The binder covers a mostly helical face of a Streptomyces acyl carrier protein, where a hydrophobic patch lies beside a cluster of acidic side chains.

Target sequence: MTQHTAEAVGGGDTDYARVLEEVRGLIAEHLKIPLSEATAATQLLDLPGVDSLKLLQGLLTVEDHFDITFDEDEAPAVRSIGQVAALVVEALNSDRS

The starting binder is a 125-residue nanobody: QVQLVETGGGLVQTGGSLRLSCKASGRTFSLKLMGWFRQAPGKERDFVAKISTGDGSTTYADSVKGRFTISRDNASNMVYLLMNNLKPEDTAVYYCAATPVDVEDGTSESVYLYWGQGTQVTVSS

Predicted starting complex, target first:
């Protein structure tokens, strides 16, 4: 199912704040951490027990939730939850034609 | 998708001026914010200034207000940081950054997807 901004939010643009909140929830649940520890600034690989595989699995969960595919050249560069959300916004905007 | 290259760094005396440039190439049409961050040795990377690609609105860190000016040339995809009245505390590697998201709080590095490799600014006493 395509995730969509609320109809009252900007007509052609995806709402970063809403995407950020959803990404925070997905990552917190995937990593089994409190939501308060999954802030936009949170560096995913600095969290205890997170390695490259766990991070990749989290990104796949995000892709599945939003029904998107991240750019293979850009996904490896993201490190923070805020950057994951920005990548989601970029992908959603690319799919809107 | 987007590549950023900074130029214009160097050594300058206290009270001097420098202008940094950032050239954006690639899919620059999608960019909504561009800005500058800096990282002094042993410190975290700090926000300096940002500019909206839409309405051109700007925001500055308190430490640089009145001394630094960010500007953008829409036709060339260049962003500039004019730095006047430089102080030793301004010594840092300066990074150009950009993002396809338009956010109220664009002062956090966490929302910026694209980053340059940085240019050194050294302000001597």
């Amino acid at each position: 199912m395509t995730q969509h901004t609320a109809e009252a939010v900007g007509g052609g643009d995806t709402d970063y704040a809403r995407v950020l909140e959803e990404v925070r929830g997905l990552i917190a649940e995937h990593l089994k951490i409190p939501l308060s520890e999954a802030t936009a600034a949170t560096q995913l690989l600095d969290l205890p027990g997170v390695d490259s595989l766990k991070l990749l699995q989290g990104l796949l969960t995000v892709e599945d939730h939003f029904d998107i595919t991240f750019d293979e050249d850009e996904a490896p560069a993201v490190r923070s939850i805020g950057q994951v959300a920005a990548l989601v916004v970029e992908a959603l905007n690319s799919d809107r034609s | 998708q987007v590549q950023l290259v900074e130029t214009g760094g160097g050594l300058v005396q206290t009270g001097g001026s420098l202008r940094l440039s950032c050239k954006a190439s690639g899919r620059t049409f999608s960019l909504k914010l561009m800005g500058w961050f800096r990282q002094a040795p042993g410190k975290e990377r700090d926000f300096v200034a940002k500019i909206s690609t839409g309405d051109g609105s700007t925001t500055y860190a308190d430490s640089v207000k009145g001394r630094f000016t960010i500007s953008r040339d829409n036709a060339s995809n260049m962003v500039y940081l004019l730095m006047n009245n430089l102080k030793p505390e301004d010594t840092a590697v300066y990074y150009c950054a950009a993002t396809p998201v338009d956010v109220e709080d664009g002062t956090s590095e966490s929302v910026y997807l694209y980053w340059g490799q940085g240019t050194q600014v050294t302000v001597s006493s």

Residues are numbered sequentially along each chain, not by an antibody scheme. At the start, most contacts come from the binder's third variable loop, CDR3. Each step adds mutations to the running best, initially this nanobody. Nothing here has been measured: structures and binding outcomes alike are computed.

Does Ser110Gly + Tyr112Trp + Tyr114His undermine predicted binding? Binder Ser110 forms backbone hydrogen bonds with target Ser80 and Gln83, Tyr112 does so with target Gln83, and Tyr114 hydrogen-bonds to target Glu74 and Glu90.

Yes, it is predicted to undermine it, and the starting design stays. The backbone bonds survive, but His114 keeps only the bond to target Glu90, and binder Gln1 loses its bond to target Asp71. Lost contact with target Glu74 may be part of the cost.

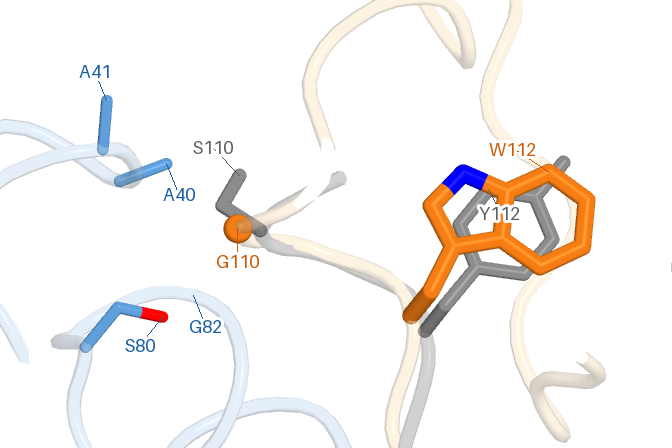
Ser110Gly + Tyr112Trp, with old side chains in gray, new ones in orange, and target Ala40, Ala41, Ser80 and Gly82 in blue. These views use one predicted model apiece and draw its polar contacts as dashes; the text counts only contacts that most of the models share.

Is predicted binding tighter or looser after Val103Met + Leu113Met + Tyr114Lys? Binder Val103 touches target Tyr16, Leu113 rests on target Gln83, Ala86 and Leu87, and Tyr114 links target Glu74 and Glu90.

Much looser in the prediction, so the mutations are dropped. The variant has no reliable placement on the target. Lysine might seem to suit the acids, but flexible chains may fit less well than the ring and branched residues they replace.

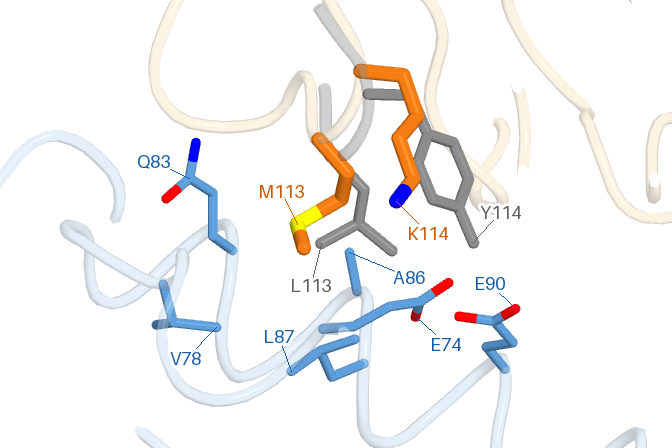
Leu113Met + Tyr114Lys near target Glu74, Gln83, Ala86, Leu87 and Glu90.

Would Lys32Asp + Tyr114Ser give the target a stronger predicted partner? Binder Lys32, in CDR1, has no steady contact, while Tyr114 lies against target Glu74 and bonds to it and Glu90.

No, a far weaker one is predicted, and it is set aside. Its position on the target is uncertain. Serine removes the ring, and aspartate adds negative charge against an acidic protein; either could be responsible.

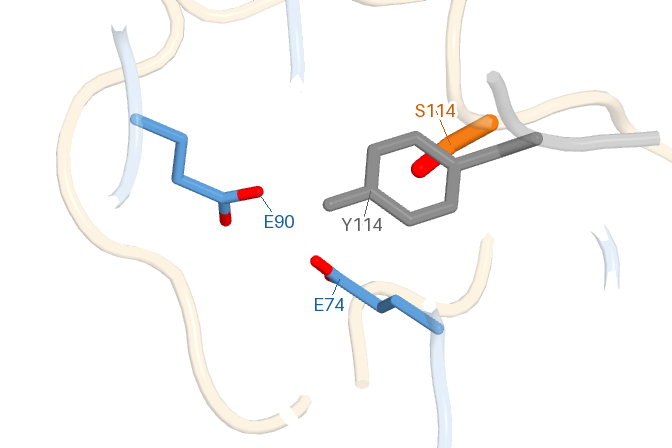
Tyr114Ser near target Glu74 and Glu90.

Does Pro100Tyr + Ser108Glu + Tyr114Phe weaken or strengthen modelled binding? In CDR3, Pro100 touches target Glu90, Ser108 has no lasting contact, and Tyr114 bonds to target Glu74 and Glu90.

It strengthens modelled binding and becomes the running best. Tyr100 hydrogen-bonds to target Glu74 and lies against Glu74, Leu87 and Glu90. Phe114 gives up its hydrogen bonds but still touches target Glu74, and Glu108 stays free. Elsewhere, binder Ser30 gains a bond to target Glu90 and Ser110 meets target Ala41, while Gln1 loses its bond to target Asp71. Tyrosine plausibly suits position 100 by offering a ring to the leucine and a hydroxyl to an acid, though its effect is not isolated.

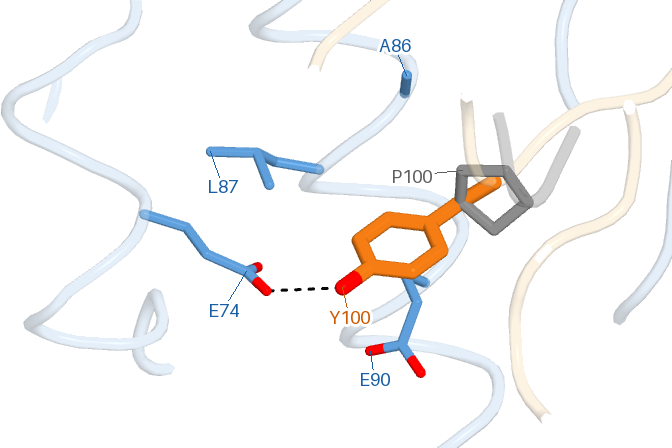
Pro100Tyr near target Glu74, Ala86, Leu87 and Glu90.

Is Val101Phe + Asp102Lys neutral for predicted binding? In CDR3, Val101 nestles among target Tyr16, Ala86 and Val89, and Asp102 only grazes target Asp13.

No, it is predicted to be highly detrimental and is discarded. No dependable complex emerges. Phenylalanine may be too large for the valine's niche, although the charge reversal could also matter.

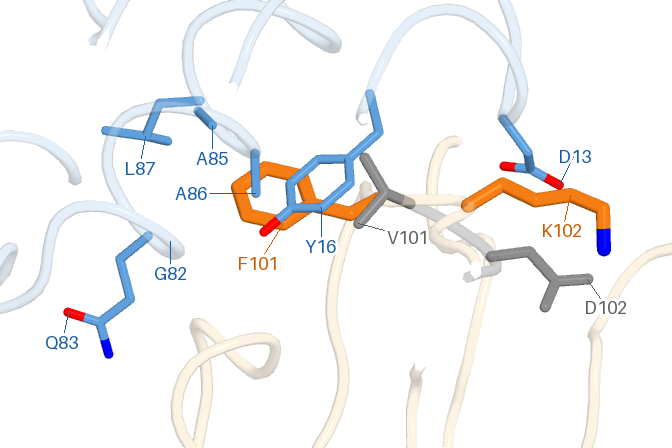
Val101Phe + Asp102Lys laid onto the earlier design's pose, near target Asp13, Tyr16 and Ala86.

Does Asp102Arg + Leu113Gln undermine the running best's modelled hold? Binder Asp102 brushes target Asp13, and Leu113 covers target Gln83, Ala86 and Leu87.

Yes, the predicted damage is severe, and the running best stands. The binder cannot be placed with confidence. A polar amide is probably a poor substitute for leucine on this largely hydrophobic spot, but the arginine may share the blame.

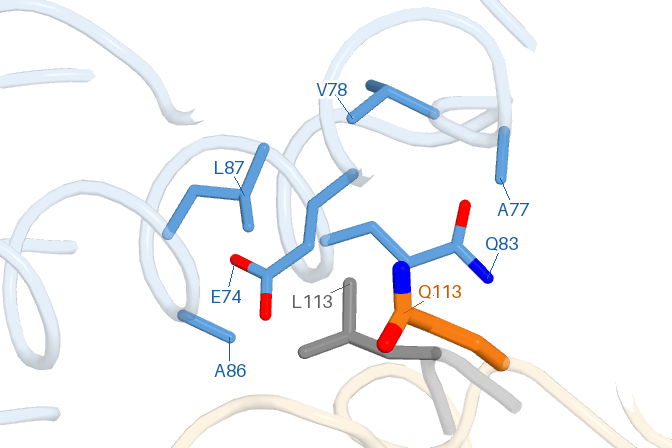
Leu113Gln near target Val78, Gln83, Ala86 and Leu87.

Should tighter or looser binding be expected after Tyr100Pro + Val111Ile? Binder Tyr100 spans target Glu74, Leu87 and Glu90, and Val111, also in CDR3, leans on target Tyr16.

Looser binding is expected, so neither mutation is kept. Ile111 still meets target Tyr16, but Pro100 reaches only target Glu90. Binder Ser30 loses its bond to that glutamate, and Ser110 leaves target Ala41. This reversal of earlier gains supports a role for the tyrosine.

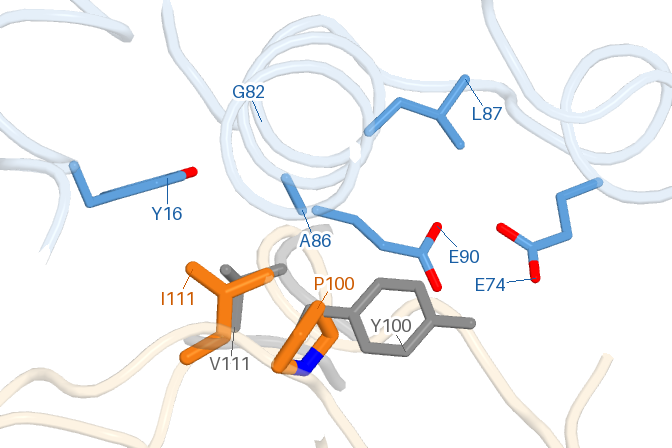
Tyr100Pro + Val111Ile near target Tyr16, Glu74, Leu87 and Glu90.

Does Glu104Pro + Thr107Val make a stronger predicted partner than the running best? Neither of the original CDR3 residues touches the target consistently.

Yes, a stronger partner is predicted, and it becomes the running best. The new residues make no steady contact either, so contacts do not explain the gain. Proline may stiffen the loop, or removing a negative charge may ease repulsion from the acidic target.

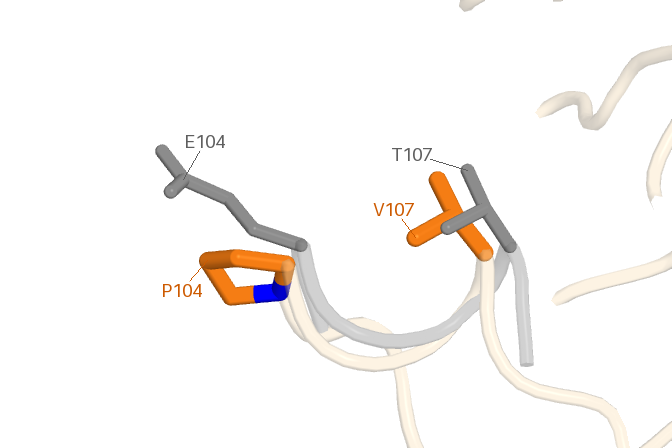
Glu104Pro + Thr107Val, with no target residue close enough to be drawn.

Does Thr99His + Tyr100Ser strengthen or weaken computed binding? In CDR3, Thr99 skims target Ala86, and Tyr100 contacts target Glu74, Leu87 and Glu90.

It greatly weakens computed binding and is dropped. There is no trustworthy arrangement to inspect. Serine presumably cannot match the tyrosine's reach, and histidine may crowd the target's helix.

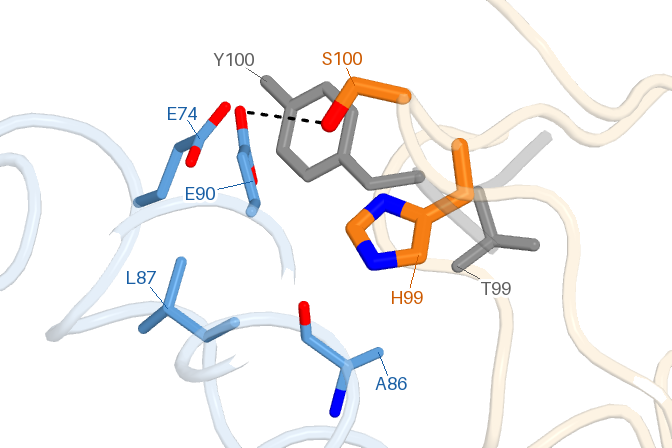
Thr99His + Tyr100Ser near target Glu74, Ala86, Leu87 and Glu90.

Is Arg27Phe + Ser30Ala a neutral change for predicted binding? In the running best's CDR1, Arg27 forms salt bridges with target Asp71, Glu74 and Glu90, and Ser30 hydrogen-bonds to target Glu90.

No, it is predicted to be very harmful and is not kept. The binder finds no convincing position. Neither new side chain can offer a charge or a hydrogen bond, which likely leaves the acidic cluster poorly matched.

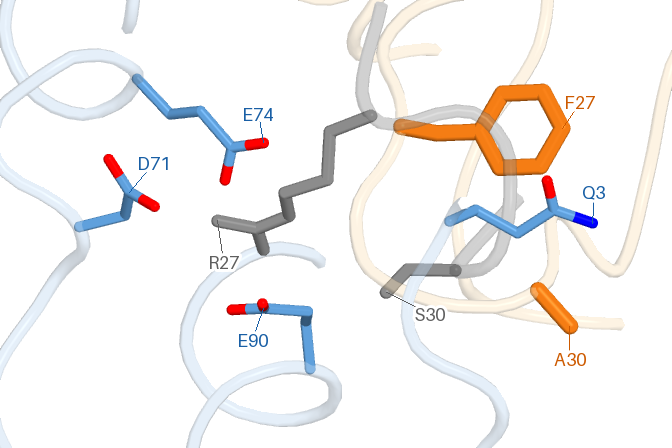
Arg27Phe + Ser30Ala near target Gln3, Asp71, Glu74 and Glu90.

Does Tyr100Phe + Val111Asp undermine the modelled interface? The hydroxyl of binder Tyr100 bonds to target Glu74, and Val111 sits against target Tyr16.

Yes, predicted binding falls sharply, and the running best is unchanged. The complex is too uncertain for its contacts to be read. Putting a charge against an aromatic ring is probably costly, so this step cannot show how much the lost hydroxyl matters.

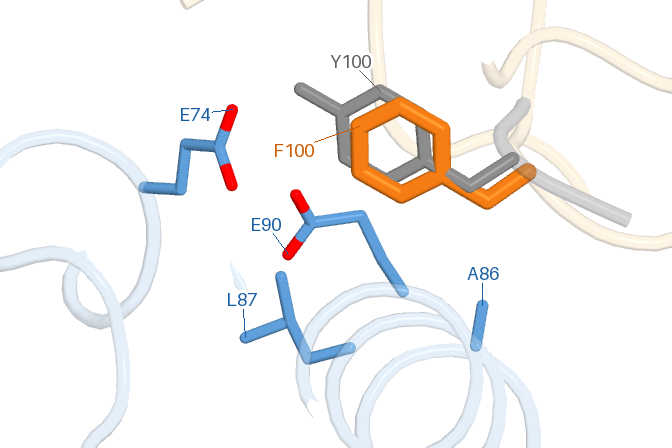
Tyr100Phe near target Glu74, Ala86, Leu87 and Glu90.

Is modelled binding tighter or looser after Tyr100His + Phe114Tyr? Binder Tyr100 lies across target Glu74, Leu87 and Glu90, and Phe114 touches target Glu74.

Far looser in the model, so both mutations are discarded. Tyr114 regains a hydrogen bond to target Glu74, but His100 touches only target Glu90, and binder Arg27 loses its salt bridge to target Glu74. The restored bond apparently cannot make up for these losses.

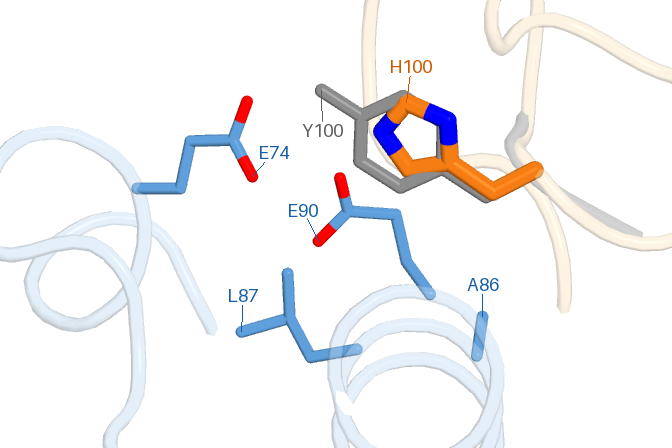
Tyr100His near target Glu74, Ala86, Leu87 and Glu90.

Would Tyr100Thr + Val103Tyr be expected to give the target a stronger partner? Binder Tyr100 meets target Glu74, Leu87 and Glu90, while Val103 rests on target Tyr16.

No, a much weaker one is expected, and it is set aside. No bound position is well supported. Threonine is probably too short to replace the ring at 100, and the added bulk at 103 may also interfere.

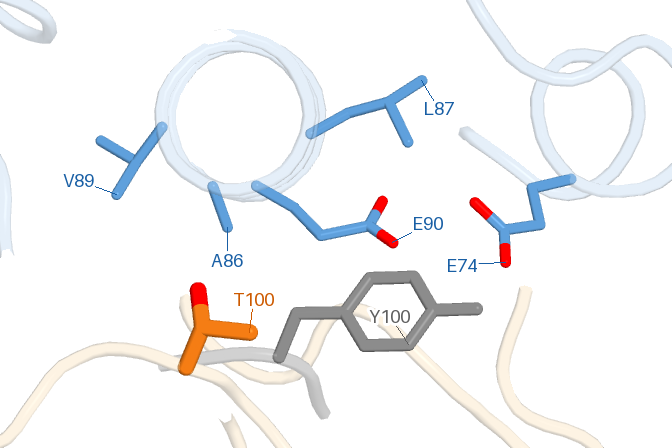
Tyr100Thr near target Glu74, Leu87, Val89 and Glu90.

Does Val111Thr + Leu113Thr weaken or strengthen predicted binding? Binder Val111 contacts target Tyr16, and Leu113 lies over target Gln83, Ala86 and Leu87.

It weakens predicted binding drastically, and the running best stays. The variant cannot be reliably positioned. Both threonines bring hydroxyls to mostly nonpolar surface, where shedding water probably earns little in return.

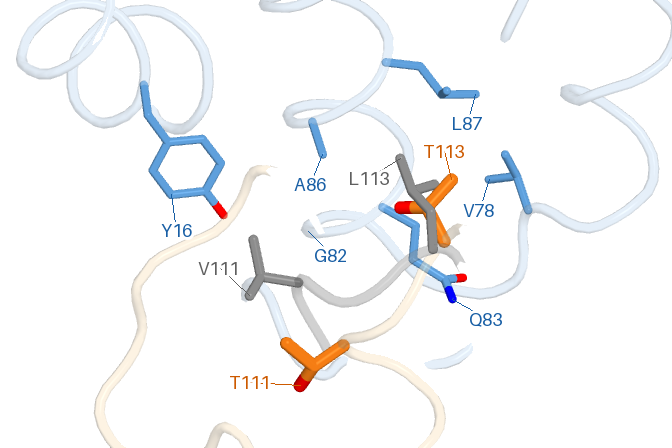
Val111Thr + Leu113Thr near target Tyr16, Gly82, Gln83, Ala86 and Leu87.

Is Val103Ala + Ser110Ala neutral as far as computed binding goes? Binder Val103 touches target Tyr16, and Ser110 touches target Ala41 while making backbone bonds with target Ser80 and Gln83.

Yes, it is computed to be about neutral, and the running best is retained. Both alanines preserve those contacts, and binder Pro104 now reaches target Tyr16. Bonds made through the backbone need no serine hydroxyl, which may explain the tolerance.

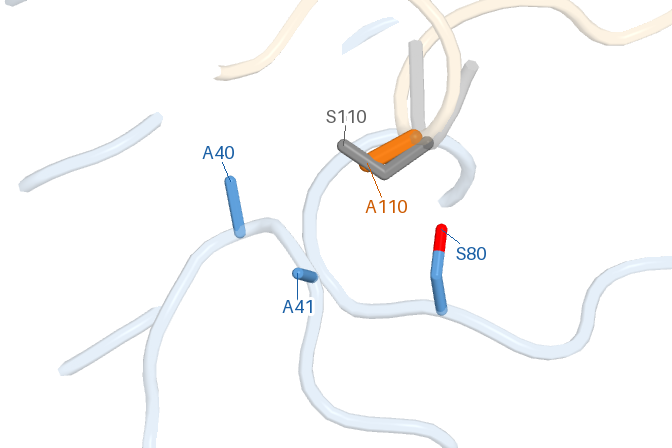
Ser110Ala near target Ala40, Ala41 and Ser80.

Does Thr99Leu + Leu113Ile undermine the running best's predicted fit? Binder Thr99 has only glancing contact with target Ala86, whereas Leu113 sits on target Gln83, Ala86 and Leu87.

Yes, the predicted loss is large, and the pair is dropped. No clear binding arrangement remains. Both replacements are hydrophobic, so shape is the likelier problem: isoleucine branches closer to the backbone, and leucine needs more room than threonine.

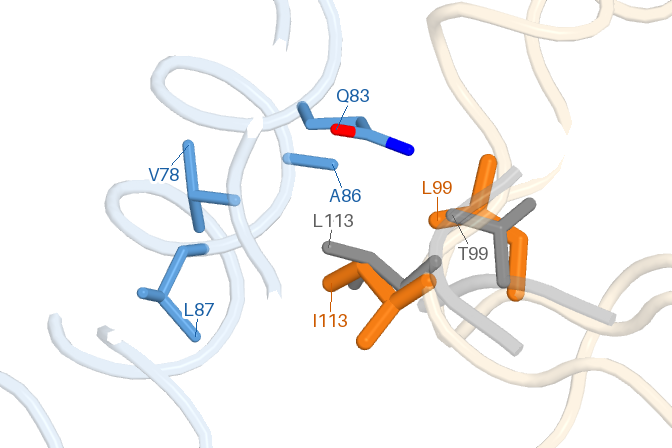
Thr99Leu + Leu113Ile near target Val78, Gln83, Ala86 and Leu87.

Tighter or looser predicted binding after Arg27Lys + Tyr100His + Tyr112Leu? Binder Arg27 pairs with target Asp71, Glu74 and Glu90, Tyr100 covers target Glu74, Leu87 and Glu90, and Tyr112 makes a backbone bond to target Gln83.

Much looser is the prediction, so none is carried forward. Leu112 keeps the backbone bond, but Lys27 misses target Glu74, and His100, though bonded to that glutamate, misses target Leu87. Binder Ser30 loses its bond to target Glu90, and Leu113 leaves target Ala86. New contacts with target Ala40 and Gly82 seem not to offset the smaller ring and lysine's more compact charged tip.

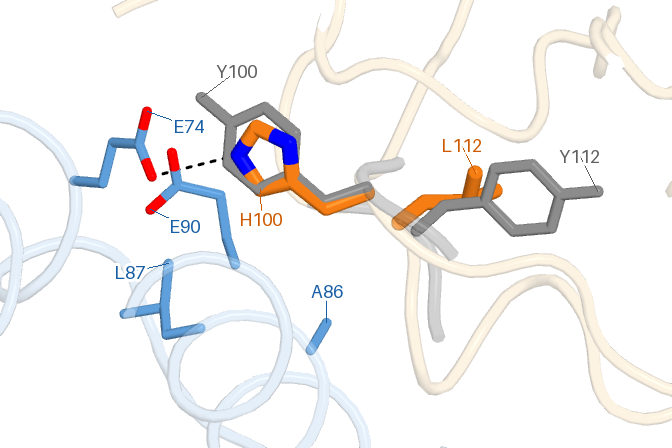
Tyr100His + Tyr112Leu, with target Glu74, Ala86, Leu87 and Glu90.

Does Val103Ala + Val111Ala offer the target a stronger predicted partner? Both binder valines rest against target Tyr16.

Yes, the predicted partner is stronger and becomes the running best. Ala103 has no steady contact, but Ala111 touches both target Tyr16 and Gly82, and binder Ser110 gains a hydrogen bond to the backbone of target Ala40. Since Val103Ala was earlier part of a neutral pair, the smaller residue at 111 may be what helps, perhaps by letting the loop settle closer, though it is never tested alone.

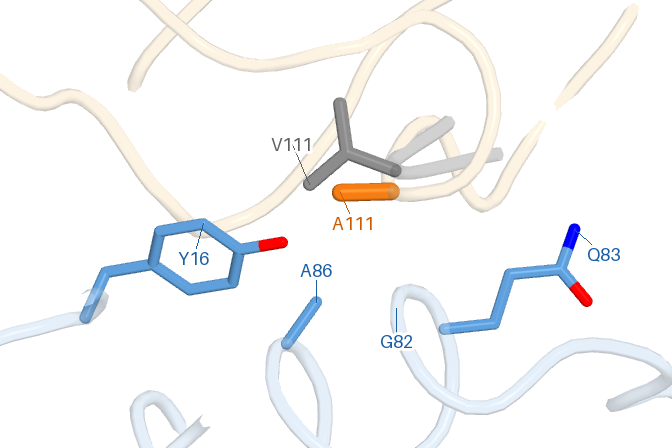
Val111Ala near target Tyr16, Gly82, Gln83 and Ala86.

The best design overall is this one: QVQLVETGGGLVQTGGSLRLSCKASGRTFSLKLMGWFRQAPGKERDFVAKISTGDGSTTYADSVKGRFTISRDNASNMVYLLMNNLKPEDTAVYYCAATYVDAPDGVEESAYLFWGQGTQVTVSS

It carries Pro100Tyr + Val103Ala + Glu104Pro + Thr107Val + Ser108Glu + Val111Ala + Tyr114Phe. It is predicted to bind far better than the starting nanobody, and its interface is modelled with confidence.

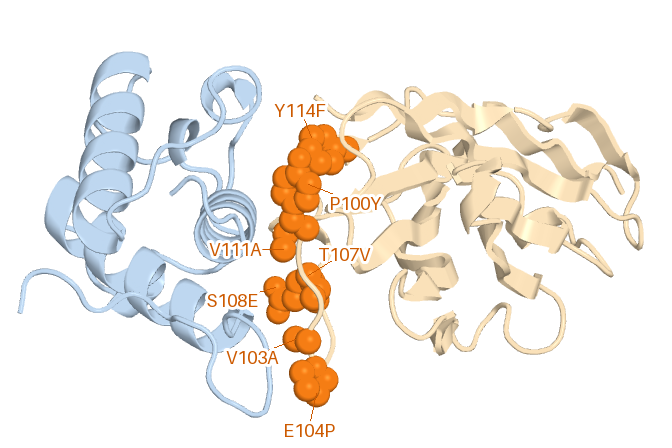
The whole final complex, with the target in pale blue, the binder in pale orange, and side chains that differ from the start as orange spheres.

What, then, does this target want from a binder? Every step combines mutations, so preferences at single positions are inferences. At the acidic cluster of target Asp71, Glu74 and Glu90, the predictions favor positive charge and hydrogen-bond donors, supplied by binder Arg27, Ser30 and Tyr100. That tyrosine also reaches target Leu87, and with it in place, phenylalanine suffices at binder position 114.

On the hydrophobic patch, the predictions favor nonpolar side chains of closely matched size: binder Val101 against target Tyr16, Ala86 and Val89, Leu113 against target Gln83, Ala86 and Leu87, and a small Ala111 beside target Tyr16 and Gly82. Binder positions 110 and 112 supply backbone hydrogen bonds that persist with other side chains, while position 103 can be small.

The predictions disfavor variants that replace binder Tyr100 or Arg27, put polar residues at 111 or 113, reshape Leu113, add bulk at 99, 101 or 103, place a positive charge at 102, or remove the ring at 114.